Interviewer: A protein surface mixes greasy side chains with charges and exposed backbone, and a binder has to cover the first without stranding the others. Here that problem is posed by the molybdopterin synthase sulfur carrier subunit from Phycisphaerae, facing an 85-residue minibinder.

The target sequence: MSRCMHITVLCFAELAEAIQTSRFELELPDDADVEAAMNILCTRYSPIRSRRDALAIAVNECFADSSHPLHHGDTMALVGPVSGG

The starting binder: MSEYAREYDFRFFEEAEQLIRLFRIAMRYLRRRSKRSPRAREILERWEDKYESLLESLENKENPEAVYEEFSPFISEVLEIMLAQ

Predicted complex (target, then binder):
């Protein structure tokens, strides 16, 4: 089994309500990037999938693109519109 | 009368720590982007003075719902720049 890593996922506002949590751990393959994490989240959480195109992703408090690598202990925030739905 | 349910959406996950993280993420991006983007600089000039005061209110756990409501346009403006890339 390849090594795995864990990151913390942060959700806000309507998204956090829709999944009924604002913070949770996500287990990923050790070589995962933001795209890999978001694919898993979209499969696991339909509210994330339905909002995917409107979400910006921040890793360790810096906005990042889908190819940004993830490491154990990283925090990944899913930032979306708050006033428009 | 379904509109009253949306007020509870924001209250469900209104923790001061999460709002502080959200606003810090957005402001950090905006300050970095403003060095090369007049649009980002204009947004920064409108929000910077207010941001420090309201962030301090959240750190003291003062009325986070009111701070969230006042700052939601700021988050929306930053996301529009970020996602328009």
């Amino acid at each position: 089994m390849s090594r795995c890593m864990h990151i913390t996922v942060l959700c806000f506002a309507e998204l956090a309500e829709a999944i009924q949590t604002s913070r949770f751990e996500l287990e990923l393959p050790d070589d995962a990037d933001v795209e890999a994490a978001m694919n898993i989240l979209c499969t696991r959480y339909s509210p994330i999938r339905s909002r995917r195109d409107a979400l910006a992703i921040a890793v360790n408090e810096c906005f990042a693109d889908s190819s940004h690598p993830l490491h154990h202990g990283d925090t990944m925030a899913l930032v979306g519109p708050v006033s428009g739905g | 009368m379904s509109e009253y349910a949306r007020e509870y959406d924001f209250r469900f996950f209104e923790e001061a720590e999460q709002l502080i993280r959200l606003f810090r993420i957005a402001m950090r991006y905006l300050r970095r982007r403003s060095k090369r983007s007049p649009r980002a600089r204009e947004i920064l000039e409108r929000w910077e003075d207010k941001y420090e005061s309201l962030l301090e209110s959240l750190e003291n756990k003062e009325n986070p719902e009111a701070v969230y409501e006042e700052f939601s346009p700021f988050i929306s403006e930053v996301l529009e720049i970020m996602l328009a890339q």

What kind of evidence do we have?

Designer: Every structure and outcome is an in silico prediction, with nothing measured. The starting binder has no reliable predicted position on the target. All mutations are in the binder, and each variant is built from, and compared with, the best design so far.

Interviewer: Is Gln18Ser predicted to strengthen or weaken binding?

Designer: Neither; predicted binding stays about the same. Serine shortens a polar side chain in helix 2, but the binder's placement is uncertain with either residue.

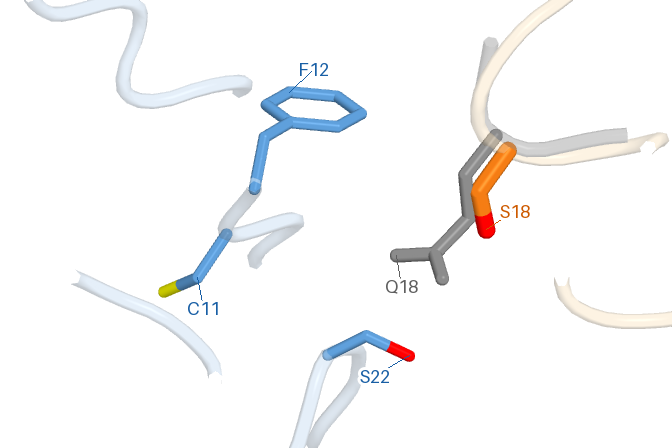
Gln18Ser near target Cys11, Phe12 and Ser22, with the old side chain gray, the new one orange and target residues blue. These views use one predicted model apiece and draw its polar contacts as dashes; the discussion ignores those that don't recur across predictions.

Interviewer: How does Phe12Lys/Phe13Ser alter recognition of the target?

Designer: Predicted recognition is essentially unchanged. Two aromatic residues in a binder loop become polar, and neither replacement makes a lasting contact with the target.

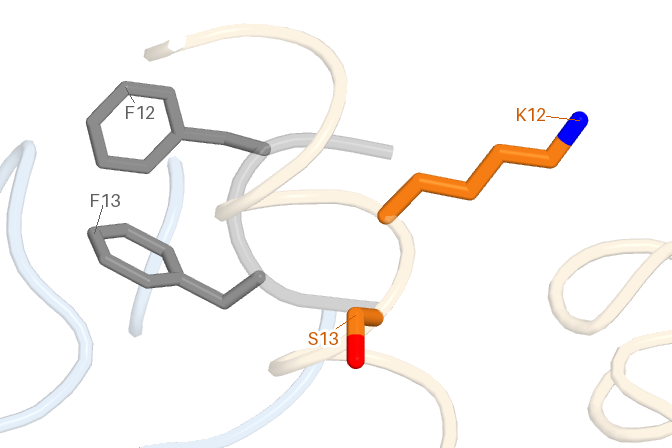
Phe12Lys/Phe13Ser, with the old binder overlaid on the new pose and no target residue close enough to draw.

Interviewer: Evaluate Asp9His/Ser72Trp: better binder, worse or equivalent?

Designer: Equivalent, by prediction. Helix 1 loses a negative charge and helix 4 gains a large ring system, yet the binder still finds no dependable orientation.

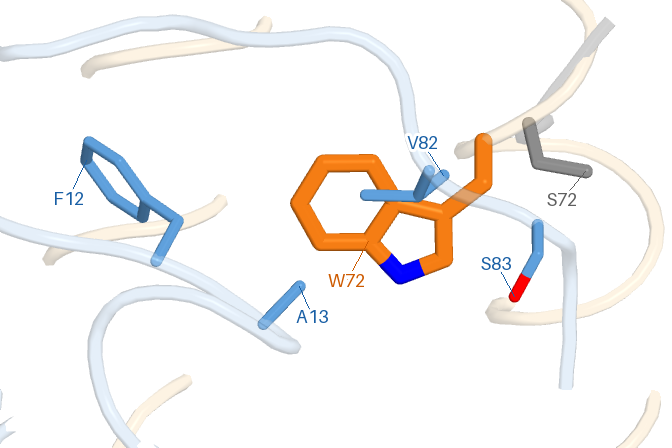
Ser72Trp near target Phe12, Ala13, Val82 and Ser83.

Interviewer: Should Phe12Tyr/Leu79Ile strengthen or weaken binding?

Designer: Neither, in the prediction. These are conservative changes, an added hydroxyl in the loop and a shifted branch point in helix 4, and the docking remains unresolved.

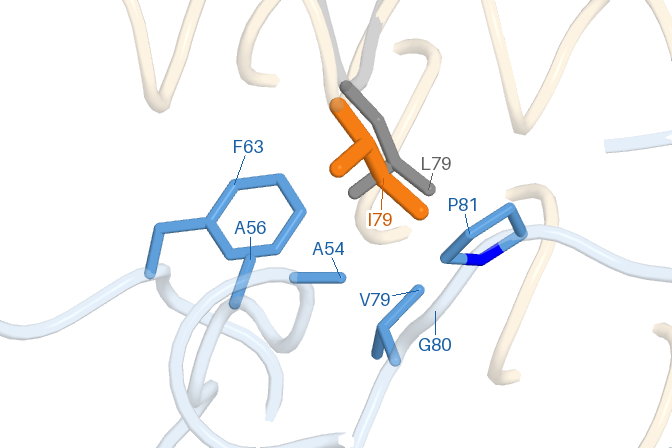
Leu79Ile near target Ala54, Ala56, Phe63, Val79, Gly80 and Pro81.

Interviewer: What does Ser72Met do to recognition?

Designer: Predicted recognition worsens. A long, nonpolar side chain replaces a small polar one in helix 4. Neither version docks convincingly, so contacts cannot explain the drop.

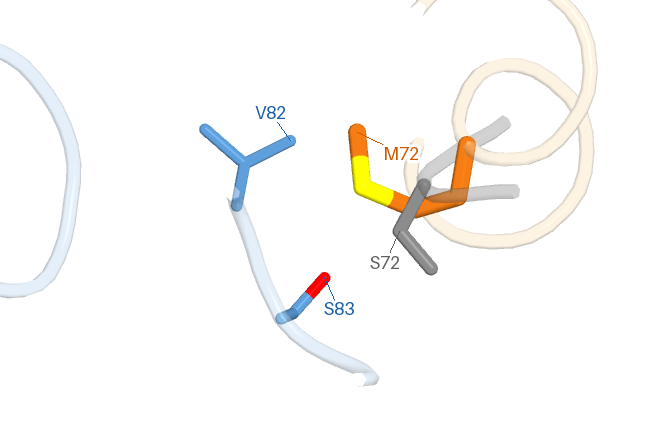
Ser72Met beside target Val82 and Ser83.

Interviewer: Does Phe13Leu make a better, worse or equivalent binder?

Designer: It is predicted to be equivalent. The loop position stays hydrophobic without its ring, and the binder stays unsettled.

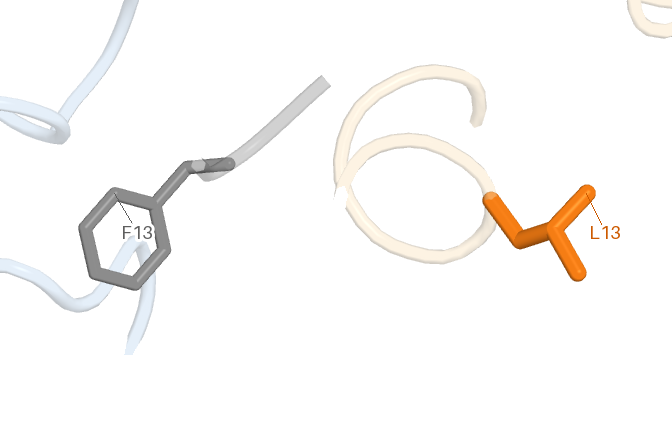
Phe13Leu, with the old binder overlaid on the new pose and no target residue within drawing range.

Interviewer: Is binding expected to be stronger or weaker with Asp9Asn?

Designer: It is expected to stay about the same. Asparagine removes the helix 1 charge while keeping the shape, and no trustworthy arrangement emerges.

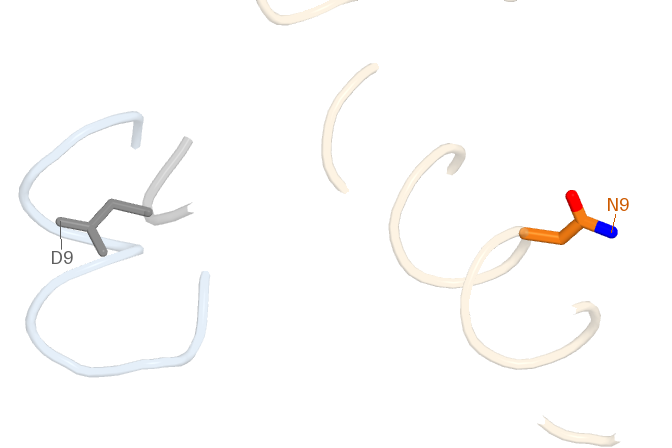
Asp9Asn, with the old binder superimposed on the new pose and no target residue near enough to show.

Interviewer: How does Phe13Ala affect recognition?

Designer: Modelled recognition is about the same. The loop side chain shrinks to a methyl group, with no consistent target contact. Nothing has been carried forward, so the starting sequence remains the best design so far.

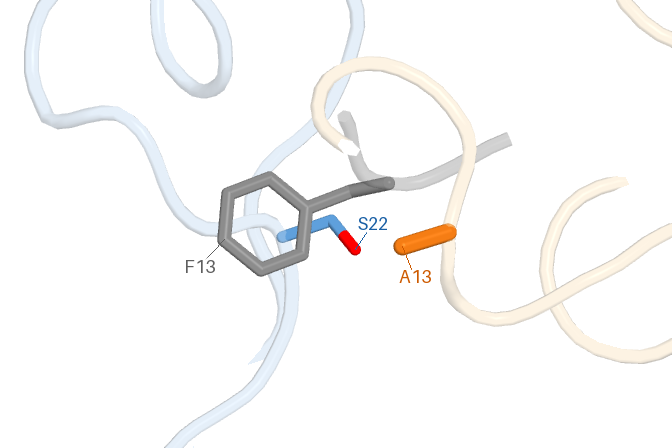
Phe13Ala near target Ser22, with the old binder overlaid on the new pose.

Interviewer: How do you rate Phe13Thr/Leu83Phe?

Designer: As a better binder by prediction, and both mutations are kept. Where the placement was uncertain before, Phe83 in helix 4 now rests against target Ala54, Leu55 and Ala56. Small alanine side chains leave room for a broad ring, which may anchor the helix. Thr13 has no regular target partner here, but the pair came together, so neither gets sole credit.

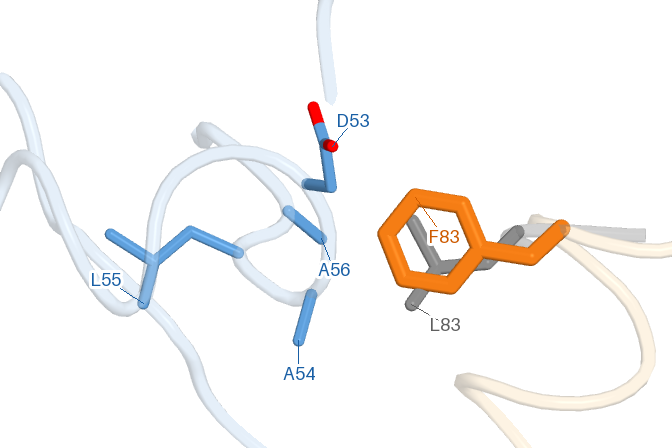
Leu83Phe beside target Asp53, Ala54, Leu55 and Ala56.

Interviewer: Is Arg21Thr predicted to strengthen or weaken binding?

Designer: To strengthen it, so it is carried forward. In helix 2, Arg21 touches target Leu10 and forms a salt bridge with target Glu61, but it also sits near the positive charge of target Arg23. Threonine only leans against Glu61. Relieving the repulsion seems to be worth more than the lost salt bridge.

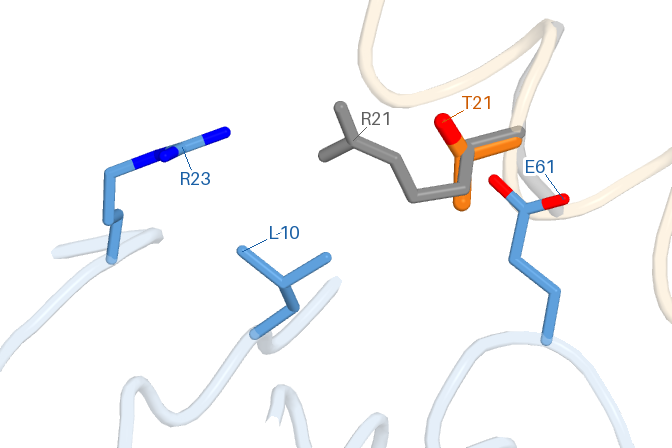
Arg21Thr among target Leu10, Arg23 and Glu61.

Interviewer: How does Glu14Asn/Ile25Thr change recognition?

Designer: Predicted recognition improves, and this becomes the best design so far. In the loop, Glu14 has no stable partner, whereas Asn14 hydrogen-bonds to the backbone of target Cys11 and Ala13 and lies against target Phe12. A short amide suits exposed backbone because it can both donate and accept hydrogen bonds.

In helix 2, Thr25 keeps isoleucine's contacts with target Glu61 and Phe63 but loses Ala58. Binder Thr21 also reaches target Leu10, and binder Arg24 meets Glu61. The backbone bonds are a plausible source of the gain, though neither mutation appears alone.

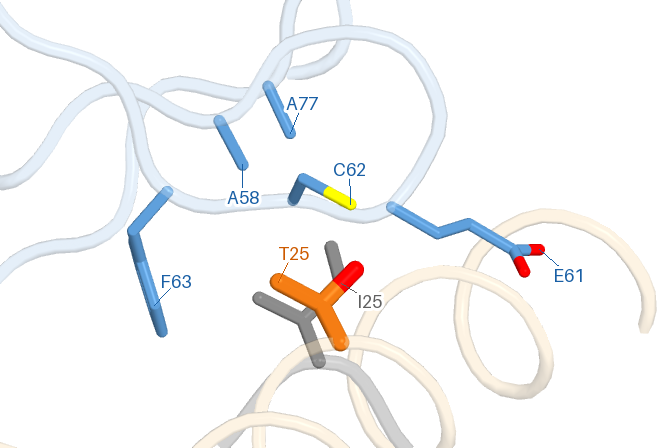
Ile25Thr near target Ala58, Glu61, Cys62, Phe63 and Ala77.

Interviewer: Evaluate Arg28Pro/Tyr68Trp/Met82Glu.

Designer: A far worse binder in the prediction, so it is dropped. Arg28 holds target Glu61 by a salt bridge and a backbone hydrogen bond, and touches target Cys62. Proline loses all of that and can distort helix 2. In helix 4, Trp68 keeps tyrosine's contact with target Ala13 and adds Val82, while Glu82 puts a charge against target Phe63, where methionine offers a nonpolar surface.

Binder Thr25 picks up Cys62 and the Glu61 backbone, and binder Val78 meets Phe63. However, binder Gln18, Thr21 and Leu22 lose target Ser22, Leu10 and Phe12, respectively. The proline and glutamate are likely suspects, but their effects cannot be separated.

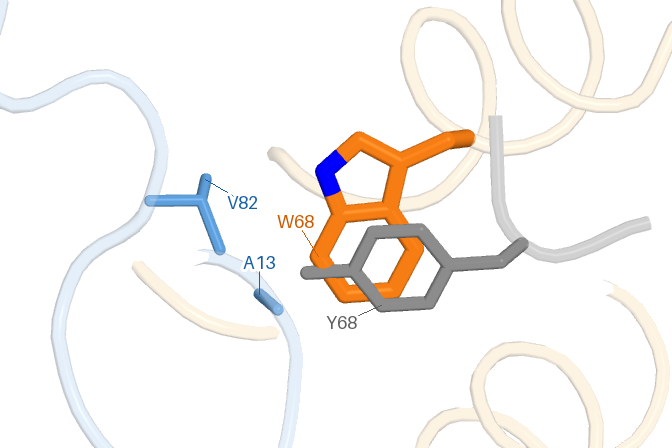
Tyr68Trp beside target Ala13 and Val82.

Interviewer: Should Glu15Asp strengthen or weaken binding?

Designer: It is predicted to strengthen it, and it stays. The loop acid becomes one carbon shorter, with neither version steadily touching the target in this comparison. Helix 4 shifts its contacts: binder Leu79 and Phe83 gain target Val82, while binder Ser72 loses it and Leu79 leaves target Gly80. These changes don't clearly explain the improvement.

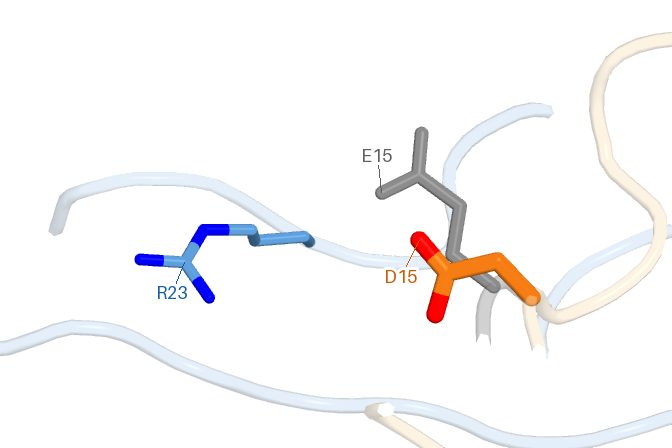
Glu15Asp near target Arg23.

Interviewer: What happens to recognition with Asp9Val/Gln18Ser/Glu52Pro?

Designer: Predicted recognition worsens, so the variant is set aside. Positions 9 and 52 make no lasting target contact before or after, although proline could disturb helix 3. Ser18 gives up glutamine's hydrogen bond to target Ser22, instead bonding to target Arg23 and touching Leu10. Binder Asn14 trades the target Ala13 backbone for Ser22.

Binder Leu19 gains target Phe12 and binder Leu79 regains Gly80, but Leu79 and Phe83 both lose target Val82. Gln18Ser alone made no difference earlier, in a binder with no settled position, so its share of this loss is unknown.

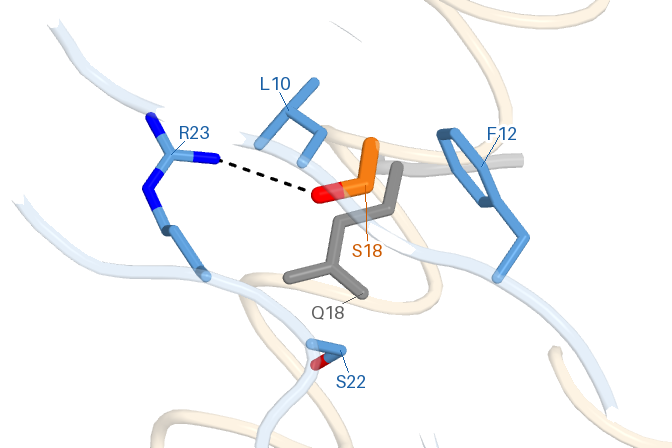
Gln18Ser among target Leu10, Phe12, Ser22 and Arg23.

Interviewer: Is Asp9Phe/Phe23Leu/Met82Tyr better, worse or equivalent?

Designer: Better, by prediction, and all three are kept. Tyr82 retains methionine's contact with target Phe63 and extends to target Ala56, plausibly because a flat ring covers more of that nonpolar patch. Contact with target Val82 passes from binder Leu79 and Phe83 to Tyr68 and Ser72. Leu79 returns to target Gly80, and binder Thr21 leaves target Glu61. Binder positions 9 and 23 have no persistent target partners with either residue, but could contribute through the binder's fold.

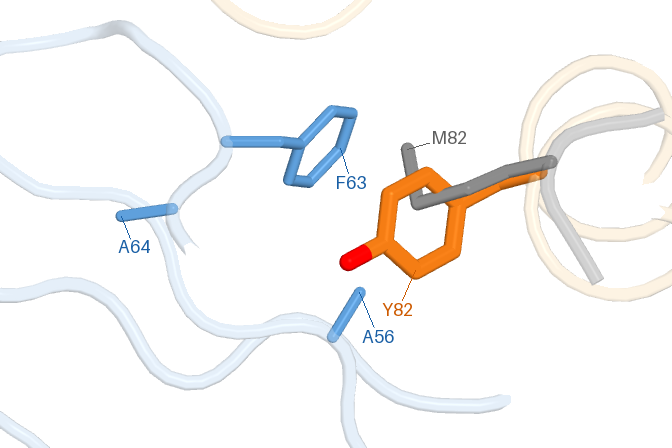
Met82Tyr beside target Ala56, Phe63 and Ala64.

Interviewer: Is Thr13Ser/Ile75Gln/Leu79Met expected to strengthen or weaken binding?

Designer: To weaken it greatly, so it is not kept. By now the backbone of Thr13 hydrogen-bonds to target Ser22. Ser13 loses that bond, and although binder Asp15 picks up Ser22, binder Asn14 loses target Cys11, Phe12 and Ala13.

In helix 4, Gln75 still touches target Val82, but presents a polar amide where isoleucine offers hydrocarbon. Met79 keeps target Val79 and exchanges Gly80 for Phe63. A loosened loop and a poorer hydrophobic match could both contribute.

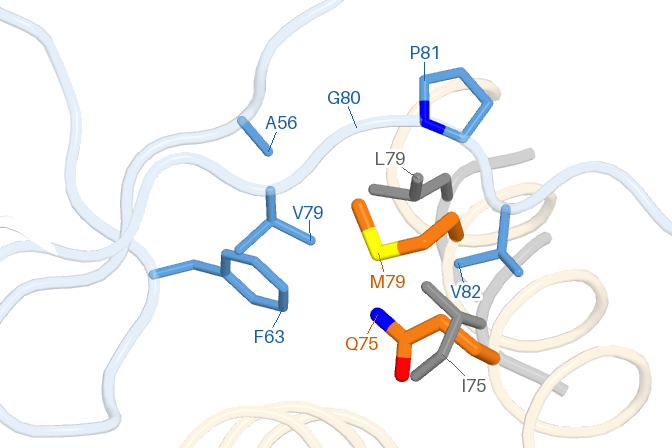
Ile75Gln and Leu79Met near target Ala56, Phe63, Val79, Gly80, Pro81 and Val82.

Interviewer: How does Met1Arg alter recognition?

Designer: Predicted recognition is about the same, so methionine stays. Neither residue at the binder's N-terminus engages the target consistently. Binder Thr21 regains its contact with target Glu61, to no evident benefit.

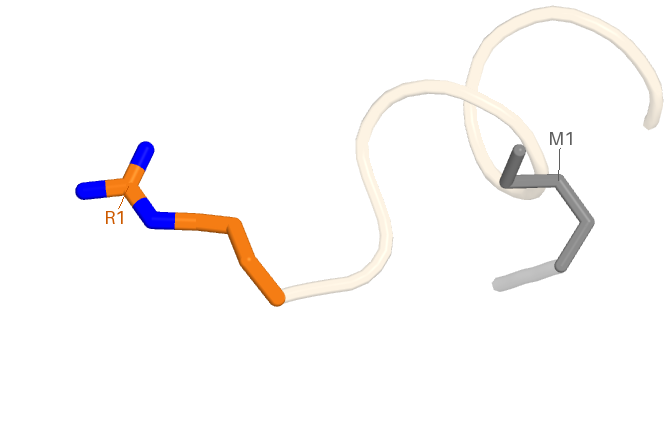
Met1Arg, with the old binder overlaid on the new pose and no target residue close enough to draw.

Interviewer: Which design is best overall?

Designer: The one carrying Asp9Phe/Phe13Thr/Glu14Asn/Glu15Asp/Arg21Thr/Phe23Leu/Ile25Thr/Met82Tyr/Leu83Phe. It is predicted to bind far better than the start, with a confidently modelled interface.

Its sequence: MSEYAREYFFRFTNDAEQLITLLRTAMRYLRRRSKRSPRAREILERWEDKYESLLESLENKENPEAVYEEFSPFISEVLEIYFAQ

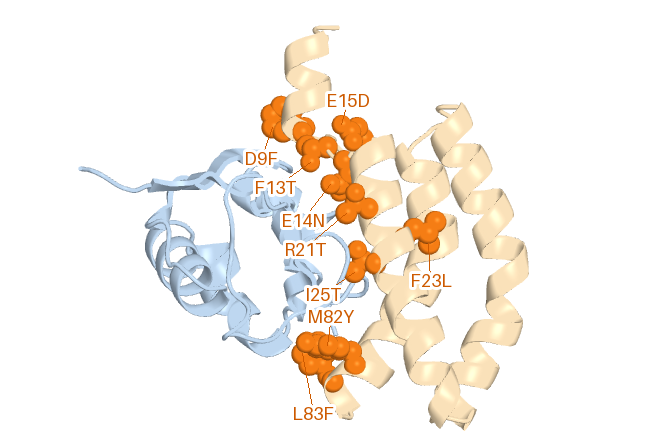
The final complex, with the target pale blue, the binder pale orange and the side chains that differ from the start as orange spheres.

Interviewer: So what does this target want from a binder?

Designer: The predictions favor a hydrophobic face flanked by well-placed polar groups. On the binder's helix 4, that means aromatic residues at 82 and 83, covering target Ala54 through Ala56 and Phe63, and aliphatic ones at 75 and 79, against target Val82, Val79 and Gly80. Binder Tyr68 and Ser72 also border target Val82.

In the binder's loop they favor short polar residues: Thr13, whose backbone bonds to target Ser22; Asn14, for the target backbone at Cys11 and Ala13; and Asp15, which in the final model forms a salt bridge with target Arg23. On helix 2, Gln18 bonds to target Ser22, Leu22 covers target Phe12 and Val79, and Thr25 and Tyr29 meet target Phe63. Binder Arg24 and Arg28 supply positive charge for target Glu61, while position 21 does better small and neutral.

The clearest thing to avoid is a positive charge at binder position 21, close to target Arg23. The predictions also lean against proline within the helices, polar or charged replacements at binder positions 75 and 82, and changes that dislodge Asn14, though those warnings come from variants with several mutations at once.